Biochemist: The target is Fluorescence recovery protein (RFP), from Bacteria, and the binder is a nanobody. Residues are numbered straight along each chain.

Target sequence: MLRDIKWSPSEKKIAREAFNKAHEREMESIKFSLYEKVAAIKKDKDIWELHNYLSERRDQVDSKYDYRYSVLLNVFARLIMEGFLFEDDLVGLSDEKIAIIDKFCSL

Starting binder sequence: QVQLVESGGGLVQPGRSLRLSCAASGYSISSVGVAWYRQAPGKQRELVASIFYDGGTLYADSVKGRFTISRDNGKNTVYLQMNSLKPEDTAVYYCNVNSFGYWGQGTQVTVSS

Co-folded model of the target and the binder:
């Protein structure tokens, strides 16, 4: 079970760094999209579509970035599937943790 | 079952361009990240470029400004436009849906006089 998984001090550092890198990548992607959408405003409806976009992304980010060790391997699997996190970011995690993440990516 | 087919590789002179394609079947790429990796003989596979599920991108420093990754959801295909090619770009190029999952056969890119 994920709640029974132990995290060594070195693994906690790796996990925090990986989590922060993924968050940075996602926030940069949102910023880039924002610049593009602002430049593309032609009609009043485009303003409200931009608001809806940002609201949806905020909800996604707020719900996704959960740094509780009991769920962190699930969080990493989602971030890998979405493209914000890579295997290289997780170098140093135990083989057991990598295998669990891989299994979640296959679901 | 997910299948990825890389194509577009070849032999080109330095300074030229190539466009690689990664066609996916058995899975929609519209909701996942897709990345290009490359592996030169005797070297480890390295990340080249990635496109996130939301369309954002990430590039290795060695290819920034020269390579462009893009996605066409209608064709279920990801592209890698490679401009200003250098001999150092010589490698087998692979696309991947996630780091642990499905690898294609790769496509050879050779940049040589």
């Amino acid at each position: 079970m994920l709640r029974d998984i132990k995290w060594s001090p070195s693994e906690k550092k790796i996990a925090r760094e990986a989590f922060n890198k993924a968050h940075e990548r996602e926030m940069e992607s949102i910023k880039f999209s924002l610049y593009e959408k602002v430049a593309a405003i032609k009609k009043d409806k485009d303003i409200w579509e931009l608001h809806n976009y940002l609201s949806e992304r905020r909800d996604q980010v707020d719900s996704k970035y959960d740094y509780r060790y009991s769920v962190l391997l699930n969080v990493f699997a989602r971030l890998i599937m979405e493209g914000f996190l890579f295997e290289d970011d997780l170098v140093g995690l135990s083989d057991e943790k990598i295998a669990i993440i891989d299994k979640f990516c296959s679901l | 079952q997910v299948q990825l087919v890389e194509s577009g590789g070849g032999l080109v002179q330095p300074g030229r361009s190539l466009r690689l394609s990664c066609a996916a079947s058995g899975y929609s790429i519209s909701s996942v990240g897709v990345a290009w990796y490359r592996q030169a003989p005797g070297k480890q596979r390295e990340l080249v470029a990635s496109i996130f599920y939301d369309g954002g991108t990430l590039y290795a420093d060695s290819v920034k400004g020269r390579f462009t990754i893009s996605r066409d959801n209608g064709k279920n295909t990801v592209y890698l436009q490679m401009n200003s090619l250098k001999p150092e770009d010589t490698a087998v190029y692979y696309c991947n849906v996630n780091s642990f999952g499905y690898w294609g056969q790769g496509t050879q890119v050779t940049v040589s006089s």

Nothing here was tested at the bench: the structures and every effect on binding come from a model's predictions.

Biochemist: Start with G33E/S99Y. Binder G33, in CDR1, pairs backbone to backbone with target M81. Binder S99, in CDR3, hydrogen-bonds to the backbone of target E87 and rests against that residue. How would binding to the target shift if the binder took on both edits?

Structural biologist: It would probably weaken, and by a large amount. The starting design stays the incumbent. The model finds no placement it trusts for either new side chain, so there are no new contacts to read. Both replacements are far bulkier than what they replace, and crowding is a plausible cause, but the pair can't be separated.

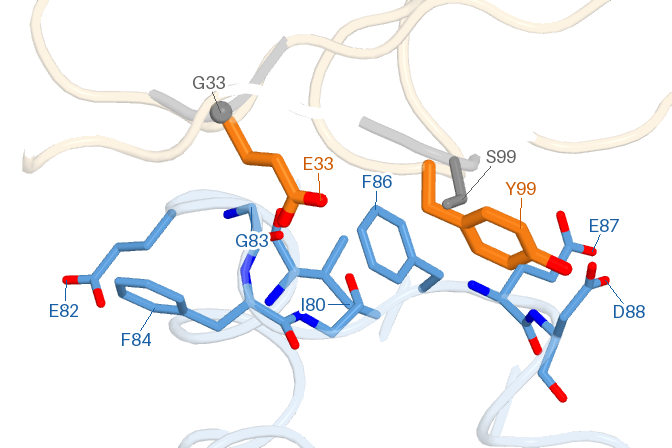
G33E/S99Y laid onto the earlier design's pose, with old side chains gray, new ones orange and target residues, including E82, F86 and E87, in blue. Only one of the repeated predictions is pictured each time, with dashes for its possible hydrogen bonds; some don't hold up in repeat predictions, and the text doesn't count them.

Biochemist: Next, F52N in CDR2. Binder F52 lies against target R25, S29, G83 and F84. Answer with up, down, or flat: how does the F52N variant affect binding?

Structural biologist: Up, and by a wide margin, in the prediction. F52N is carried forward as the new incumbent. N52 hydrogen-bonds to target S29 and still touches G83 and F84, though it gives up R25. Nearby, binder D54 lets go of S29 and its packing against R57, and instead hydrogen-bonds to and leans on target Y53. A likely reason is that a polar side chain can satisfy the serine's hydroxyl, which phenylalanine cannot.

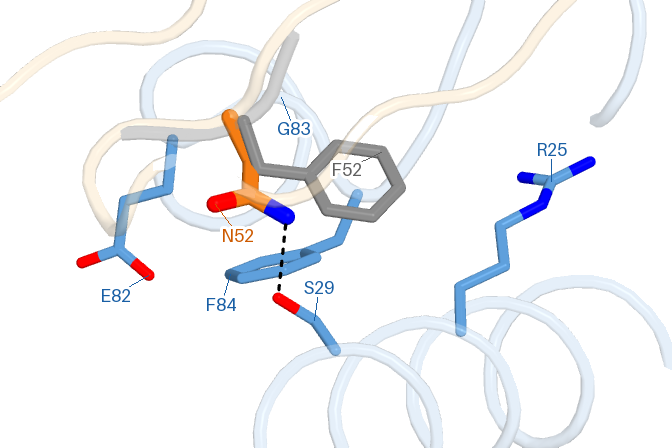
Close-up of F52N with target residues R25, S29, E82, G83 and F84.

Biochemist: Now V32Y, in CDR1. Binder V32 sits against target M81. Would V32Y be a step backward for this binder?

Structural biologist: No, more like standing still, as far as the model can tell. The incumbent is kept. Y32 rests against the same methionine, and no other contact changes. Presumably M81 accepts either an aliphatic or an aromatic neighbor here.

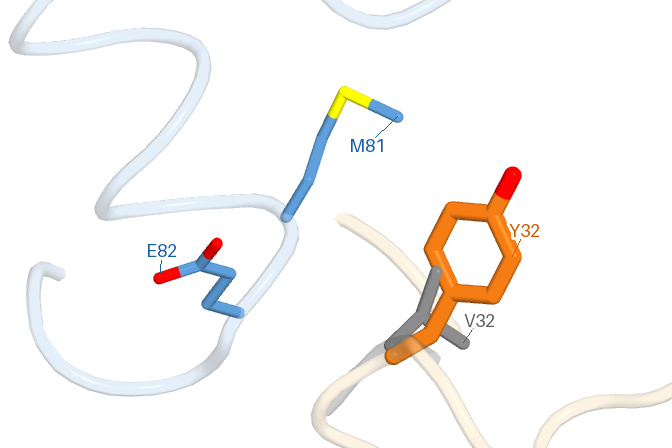
Close-up of V32Y with target residues M81 and E82.

Biochemist: Consider L58W/S99E. Binder L58, in CDR2, packs against target R25 and F86. Binder S99, in CDR3, now only grazes I80 and E87. How would binding shift with both edits in place?

Structural biologist: It would likely weaken, severely. The incumbent stands. Neither W58 nor E99 gets a placement the model trusts. E99 would bring a negative charge close to the target's own negative E87, so repulsion may contribute. The larger W58 came along too, so the blame can't be assigned.

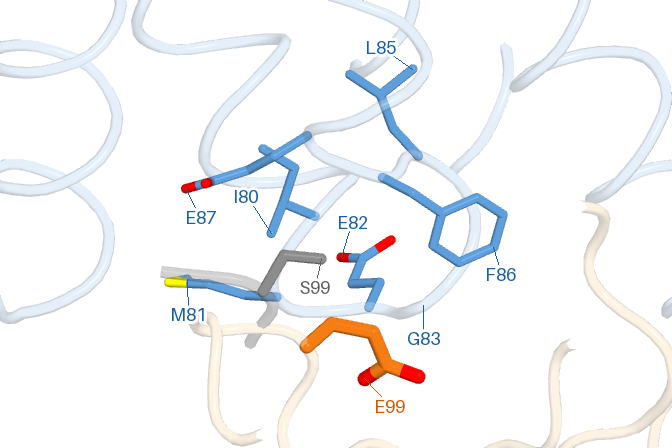
Close-up of S99E with target residues including I80, F86 and E87.

Biochemist: Y102R, toward the end of CDR3. Binder Y102 makes no lasting contact with the target. Up, down, or flat?

Structural biologist: Up, a clear predicted gain. Y102R joins F52N in the incumbent. Binder R102 forms a salt bridge with target D102, which shares its number by coincidence. Binder V97 also comes to rest on M81, while N98 leaves I80. The probable reason is simple: a positive side chain now meets a negative one that had no partner at this position.

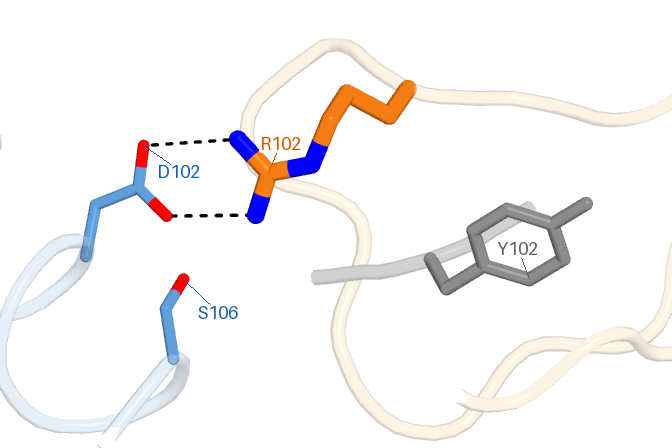
Y102R in its new pose with the old binder laid onto it, and target residues D102 and S106.

Biochemist: Y27R/S99H next. Binder Y27, in CDR1, has no stable contact with the target. Binder S99 hydrogen-bonds to target E87. Would this pair be a step backward?

Structural biologist: No, a step forward, by a clear margin in the model. Both edits are carried into the incumbent. R27 merely brushes M81. H99 hydrogen-bonds to E87 through its side chain and also through its backbone, and packs against it, while binder F100 gives up I80. Histidine's larger polar ring offers E87 more to hold than serine does, which may explain the gain. Still, the two edits arrived together, so R27's share is unknown.

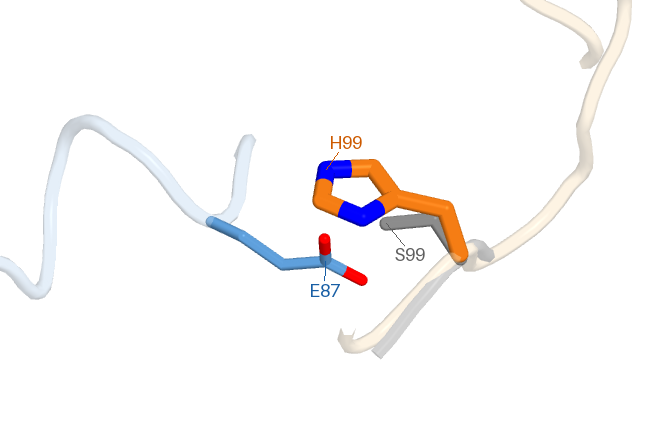
Close-up of S99H with target residue E87.

Biochemist: F100N, in CDR3. Binder F100 presses against target E87, I98, I101, D102 and C105, and its backbone hydrogen-bonds to E87. How would binding shift?

Structural biologist: It would probably weaken a great deal. The incumbent is unchanged. N100 keeps no lasting contact with the target. The damage spreads: V97 leaves M81, H99 loses its backbone bond to E87, and R102 loses its salt bridge with target D102. Asparagine is small and polar, so it is likely a poor substitute for an aromatic ring beside two isoleucines.

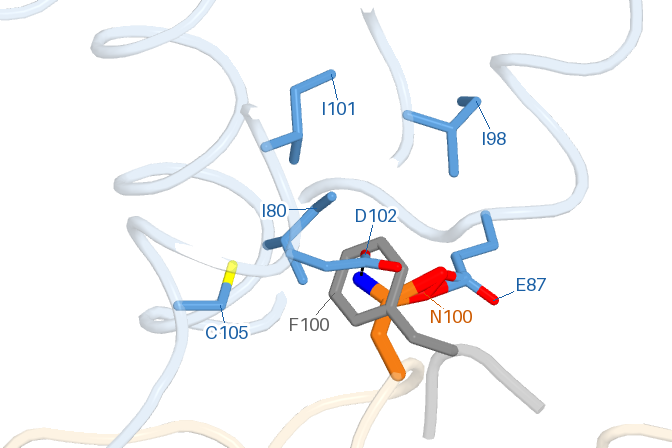
Close-up of F100N with target residues including E87, I98, I101 and C105.

Biochemist: N52Y/F100Y. Binder N52 hydrogen-bonds to target S29 and touches G83 and F84. Binder F100 has the broad contacts just described. Up, down, or flat?

Structural biologist: Down, steeply, by the prediction. The incumbent holds. Y52 packs against S29, G83 and F84 without the hydrogen bond. Y100 touches only I80 and D102, and its backbone bond to E87 is gone. D54 also loses target Y53, and L58 loses R25. Tyrosine adds a polar hydroxyl to the ring, which may suit the greasy surface around position 100 less well, but the two edits can't be told apart.

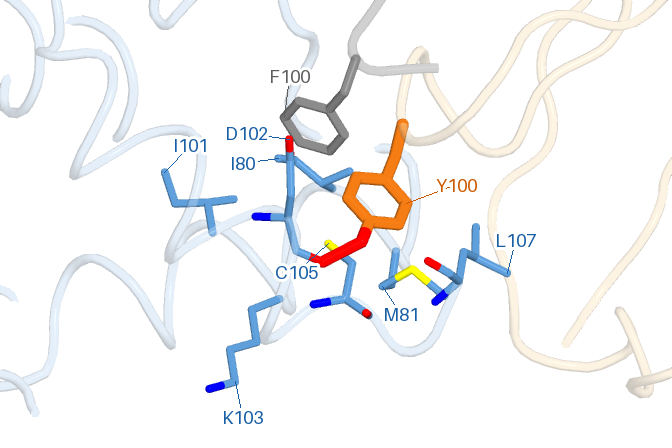
F100Y in its new pose with the old binder laid onto it, and target residues including I80, I101, D102 and C105.

Biochemist: G56T/H99V. Binder G56, in CDR2, just skims target S29. Binder H99 bonds to E87 through both side chain and backbone, and packs against it. Would this be a step backward?

Structural biologist: Yes, binding worsens markedly in the model. The incumbent remains. Neither T56 nor V99 is placed with any confidence. Valine's side chain cannot hydrogen-bond to E87, which could matter, but T56 may be equally responsible.

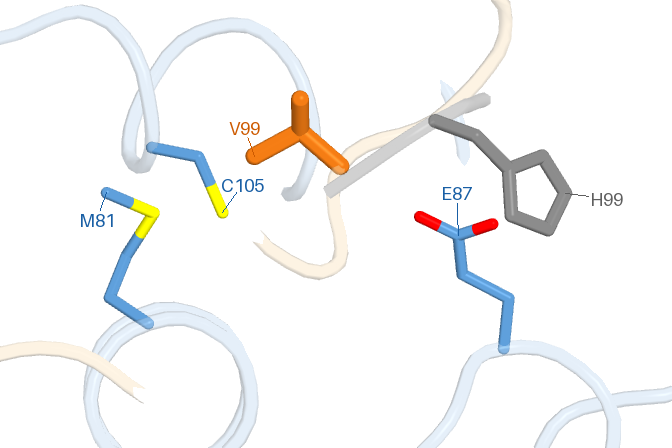
H99V laid onto the earlier design's pose, with target residues M81, E87 and C105.

Biochemist: S50K, in CDR2. Binder S50 sits against target F86. How would binding shift?

Structural biologist: It would likely weaken, and strongly. The incumbent stays. K50 does find partners: its side chain hydrogen-bonds to the backbone of G83 and packs against G83 and F86, and F100 regains I80. In exchange, binder Y53 loses its hydrogen bond to target Q60, and D54 loses its contacts with target Y53. The longer, charged side chain seems to cost more nearby than it earns.

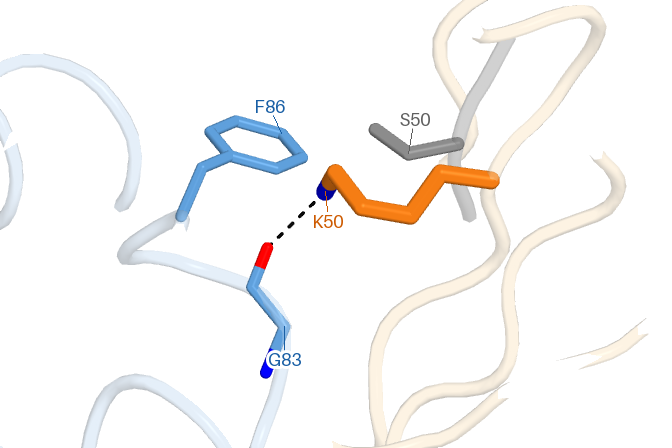
Close-up of S50K with target residues G83 and F86.

Biochemist: G56A, alone this time. Binder G56 skims target S29. Up, down, or flat?

Structural biologist: Down, and far down, in the prediction. The incumbent is kept. A56 packs against S29, and no contact is listed as lost, so the contacts don't explain the drop.

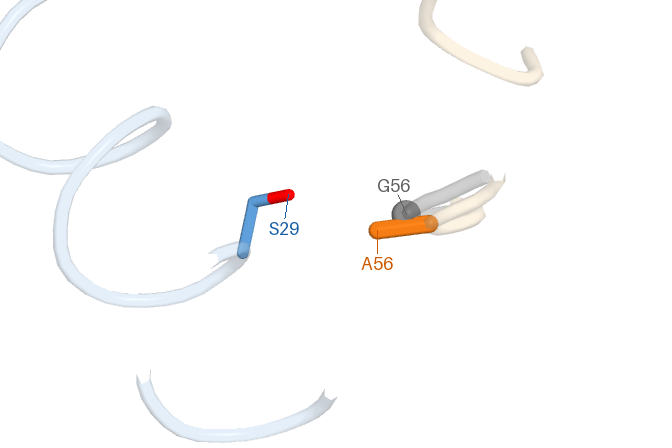
Close-up of G56A with target residue S29.

Biochemist: D54N, in CDR2. Binder D54 forms a salt bridge with target R57, and hydrogen-bonds to and packs against target Y53. Would D54N be a step backward?

Structural biologist: Yes, a large one by the model's estimate. The incumbent is unchanged. N54 keeps a hydrogen bond to R57 but loses Y53. Binder Y53 drops Q60, and the backbone bonds from H99 and F100 to E87 disappear, though F100 touches I80. Asparagine is close to aspartate in size but has no charge, so the missing negative charge is the likeliest cause.

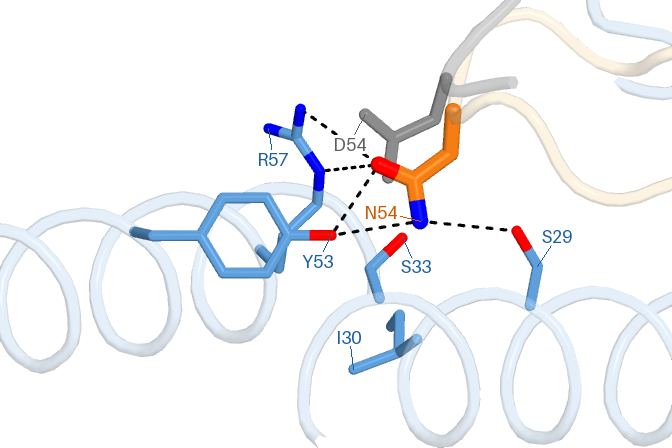
Close-up of D54N with target residues including S29, Y53 and R57.

Biochemist: D54L/H99N. Binder D54 has the R57 and Y53 contacts just described, and H99 holds E87. How would binding shift?

Structural biologist: It would probably weaken, plainly though less drastically than with D54N. The incumbent holds. L54 packs against S29, R57 and F84, while N99 merely grazes M81, D102 and C105. F100 gains I80, but L47 loses F86, binder Y53 loses Q60, and L58 loses R25. Leucine cannot pair with R57's charge, a reasonable partial explanation, with H99N's share unresolved.

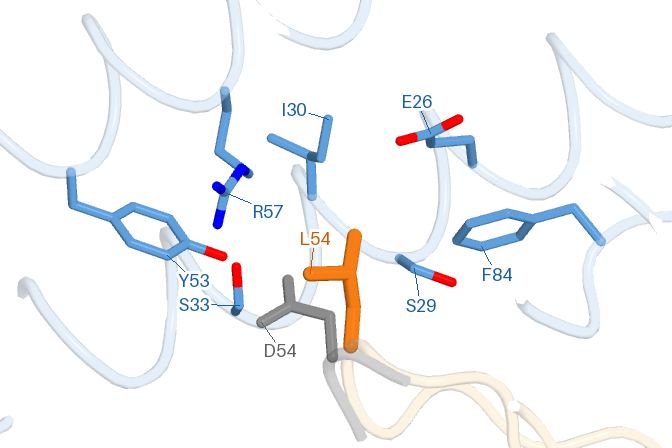
Close-up of D54L with target residues including S29, Y53, R57 and F84.

Biochemist: G33A, in CDR1. Binder G33 makes the backbone pairing with target M81. Up, down, or flat?

Structural biologist: Down, by a large predicted margin. The incumbent stays. The pairing with M81 survives, and A33 adds packing against E82, while F100 reaches I80. However, V32 and V97 both come off M81, and D54 no longer packs against target Y53. Even one extra methyl group may be too bulky here.

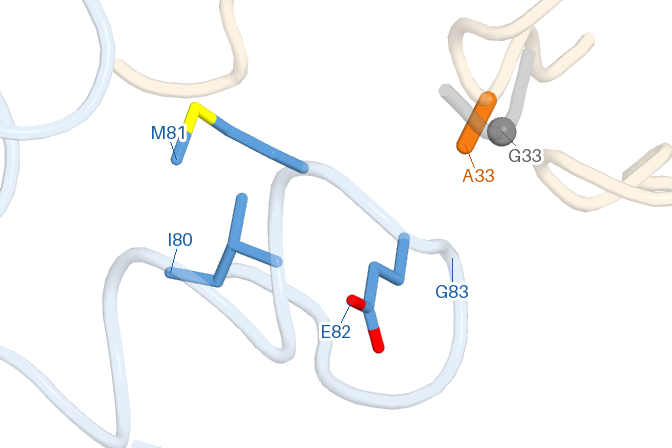
Close-up of G33A with target residues I80, M81, E82 and G83.

Biochemist: D54H. Binder D54 again starts with its salt bridge to R57 and its contacts with target Y53. Would this be a step backward?

Structural biologist: Yes, binding worsens greatly in the model. The incumbent remains. H54 packs against R57 and F84, but the salt bridge and the Y53 contacts are gone. Binder Y53 loses Q60, and H99 and F100 lose their backbone bonds to E87, with F100 touching I80. Histidine cannot supply the negative charge that R57 appears to favor.

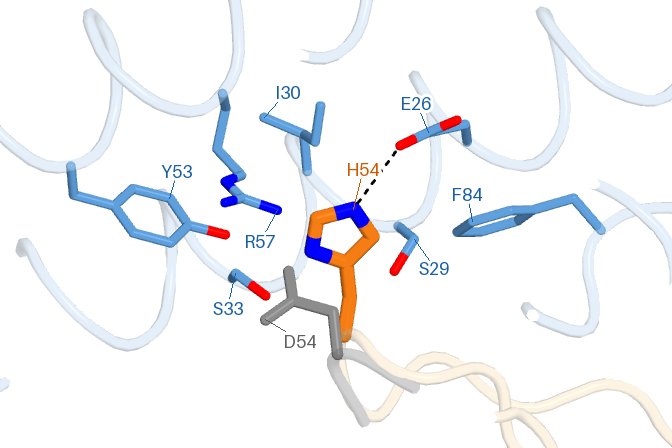
Close-up of D54H with target residues including S29, Y53, R57 and F84.

Biochemist: F100I. Binder F100 packs against E87, I98, I101, D102 and C105, with its backbone bonded to E87. How would binding shift?

Structural biologist: It would likely weaken, by a plain margin. The incumbent is kept. I100 packs only against E87, and the backbone bonds from positions 99 and 100 are lost, though N98 now reaches F86. Isoleucine is greasy but lacks the aromatic ring, so hydrophobicity alone is probably not enough.

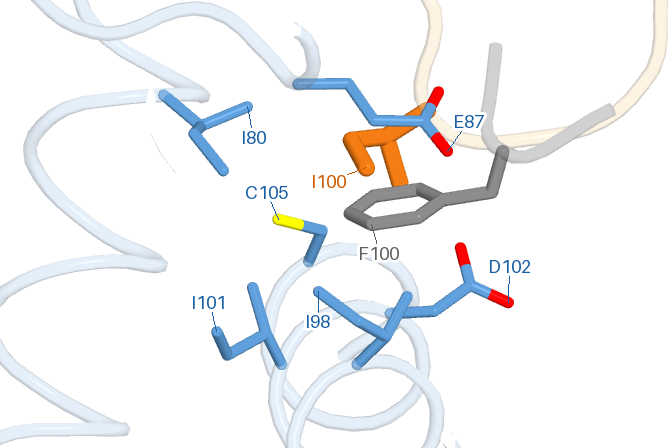
Close-up of F100I with target residues including E87, I98, I101 and C105.

Biochemist: Which design comes out on top overall?

Structural biologist: The incumbent carrying Y27R/F52N/S99H/Y102R, predicted to bind far better than the starting design.

Final binder sequence: QVQLVESGGGLVQPGRSLRLSCAASGRSISSVGVAWYRQAPGKQRELVASINYDGGTLYADSVKGRFTISRDNGKNTVYLQMNSLKPEDTAVYYCNVNHFGRWGQGTQVTVSS

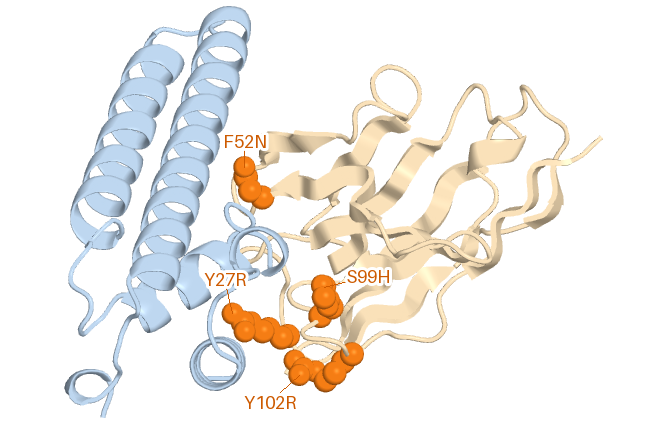
The whole final complex, with the target in pale blue, the binder in pale orange and the side chains that differ from the start as orange spheres.

Biochemist: So what does this target want from a binder?

Structural biologist: The predictions favor a few specific matches. Position 100 wants phenylalanine against I98, I101 and C105: asparagine and isoleucine each lose ground alone, and tyrosine does so alongside N52Y. Position 54 wants aspartate facing R57, since asparagine and histidine fail alone and leucine fails alongside H99N. Position 52 favors asparagine over phenylalanine, near S29. Position 102 favors a positive arginine for target D102.

At position 99, histidine facing E87 looks favorable, but every edit there came with another, so that lesson is tentative, as is any benefit from R27. Position 32 tolerates valine or tyrosine against M81.

Avoid adding bulk at G33 and G56, where even alanine is predicted to hurt badly, and avoid lysine at S50. New contacts alone are a poor guide: several losing variants gained some.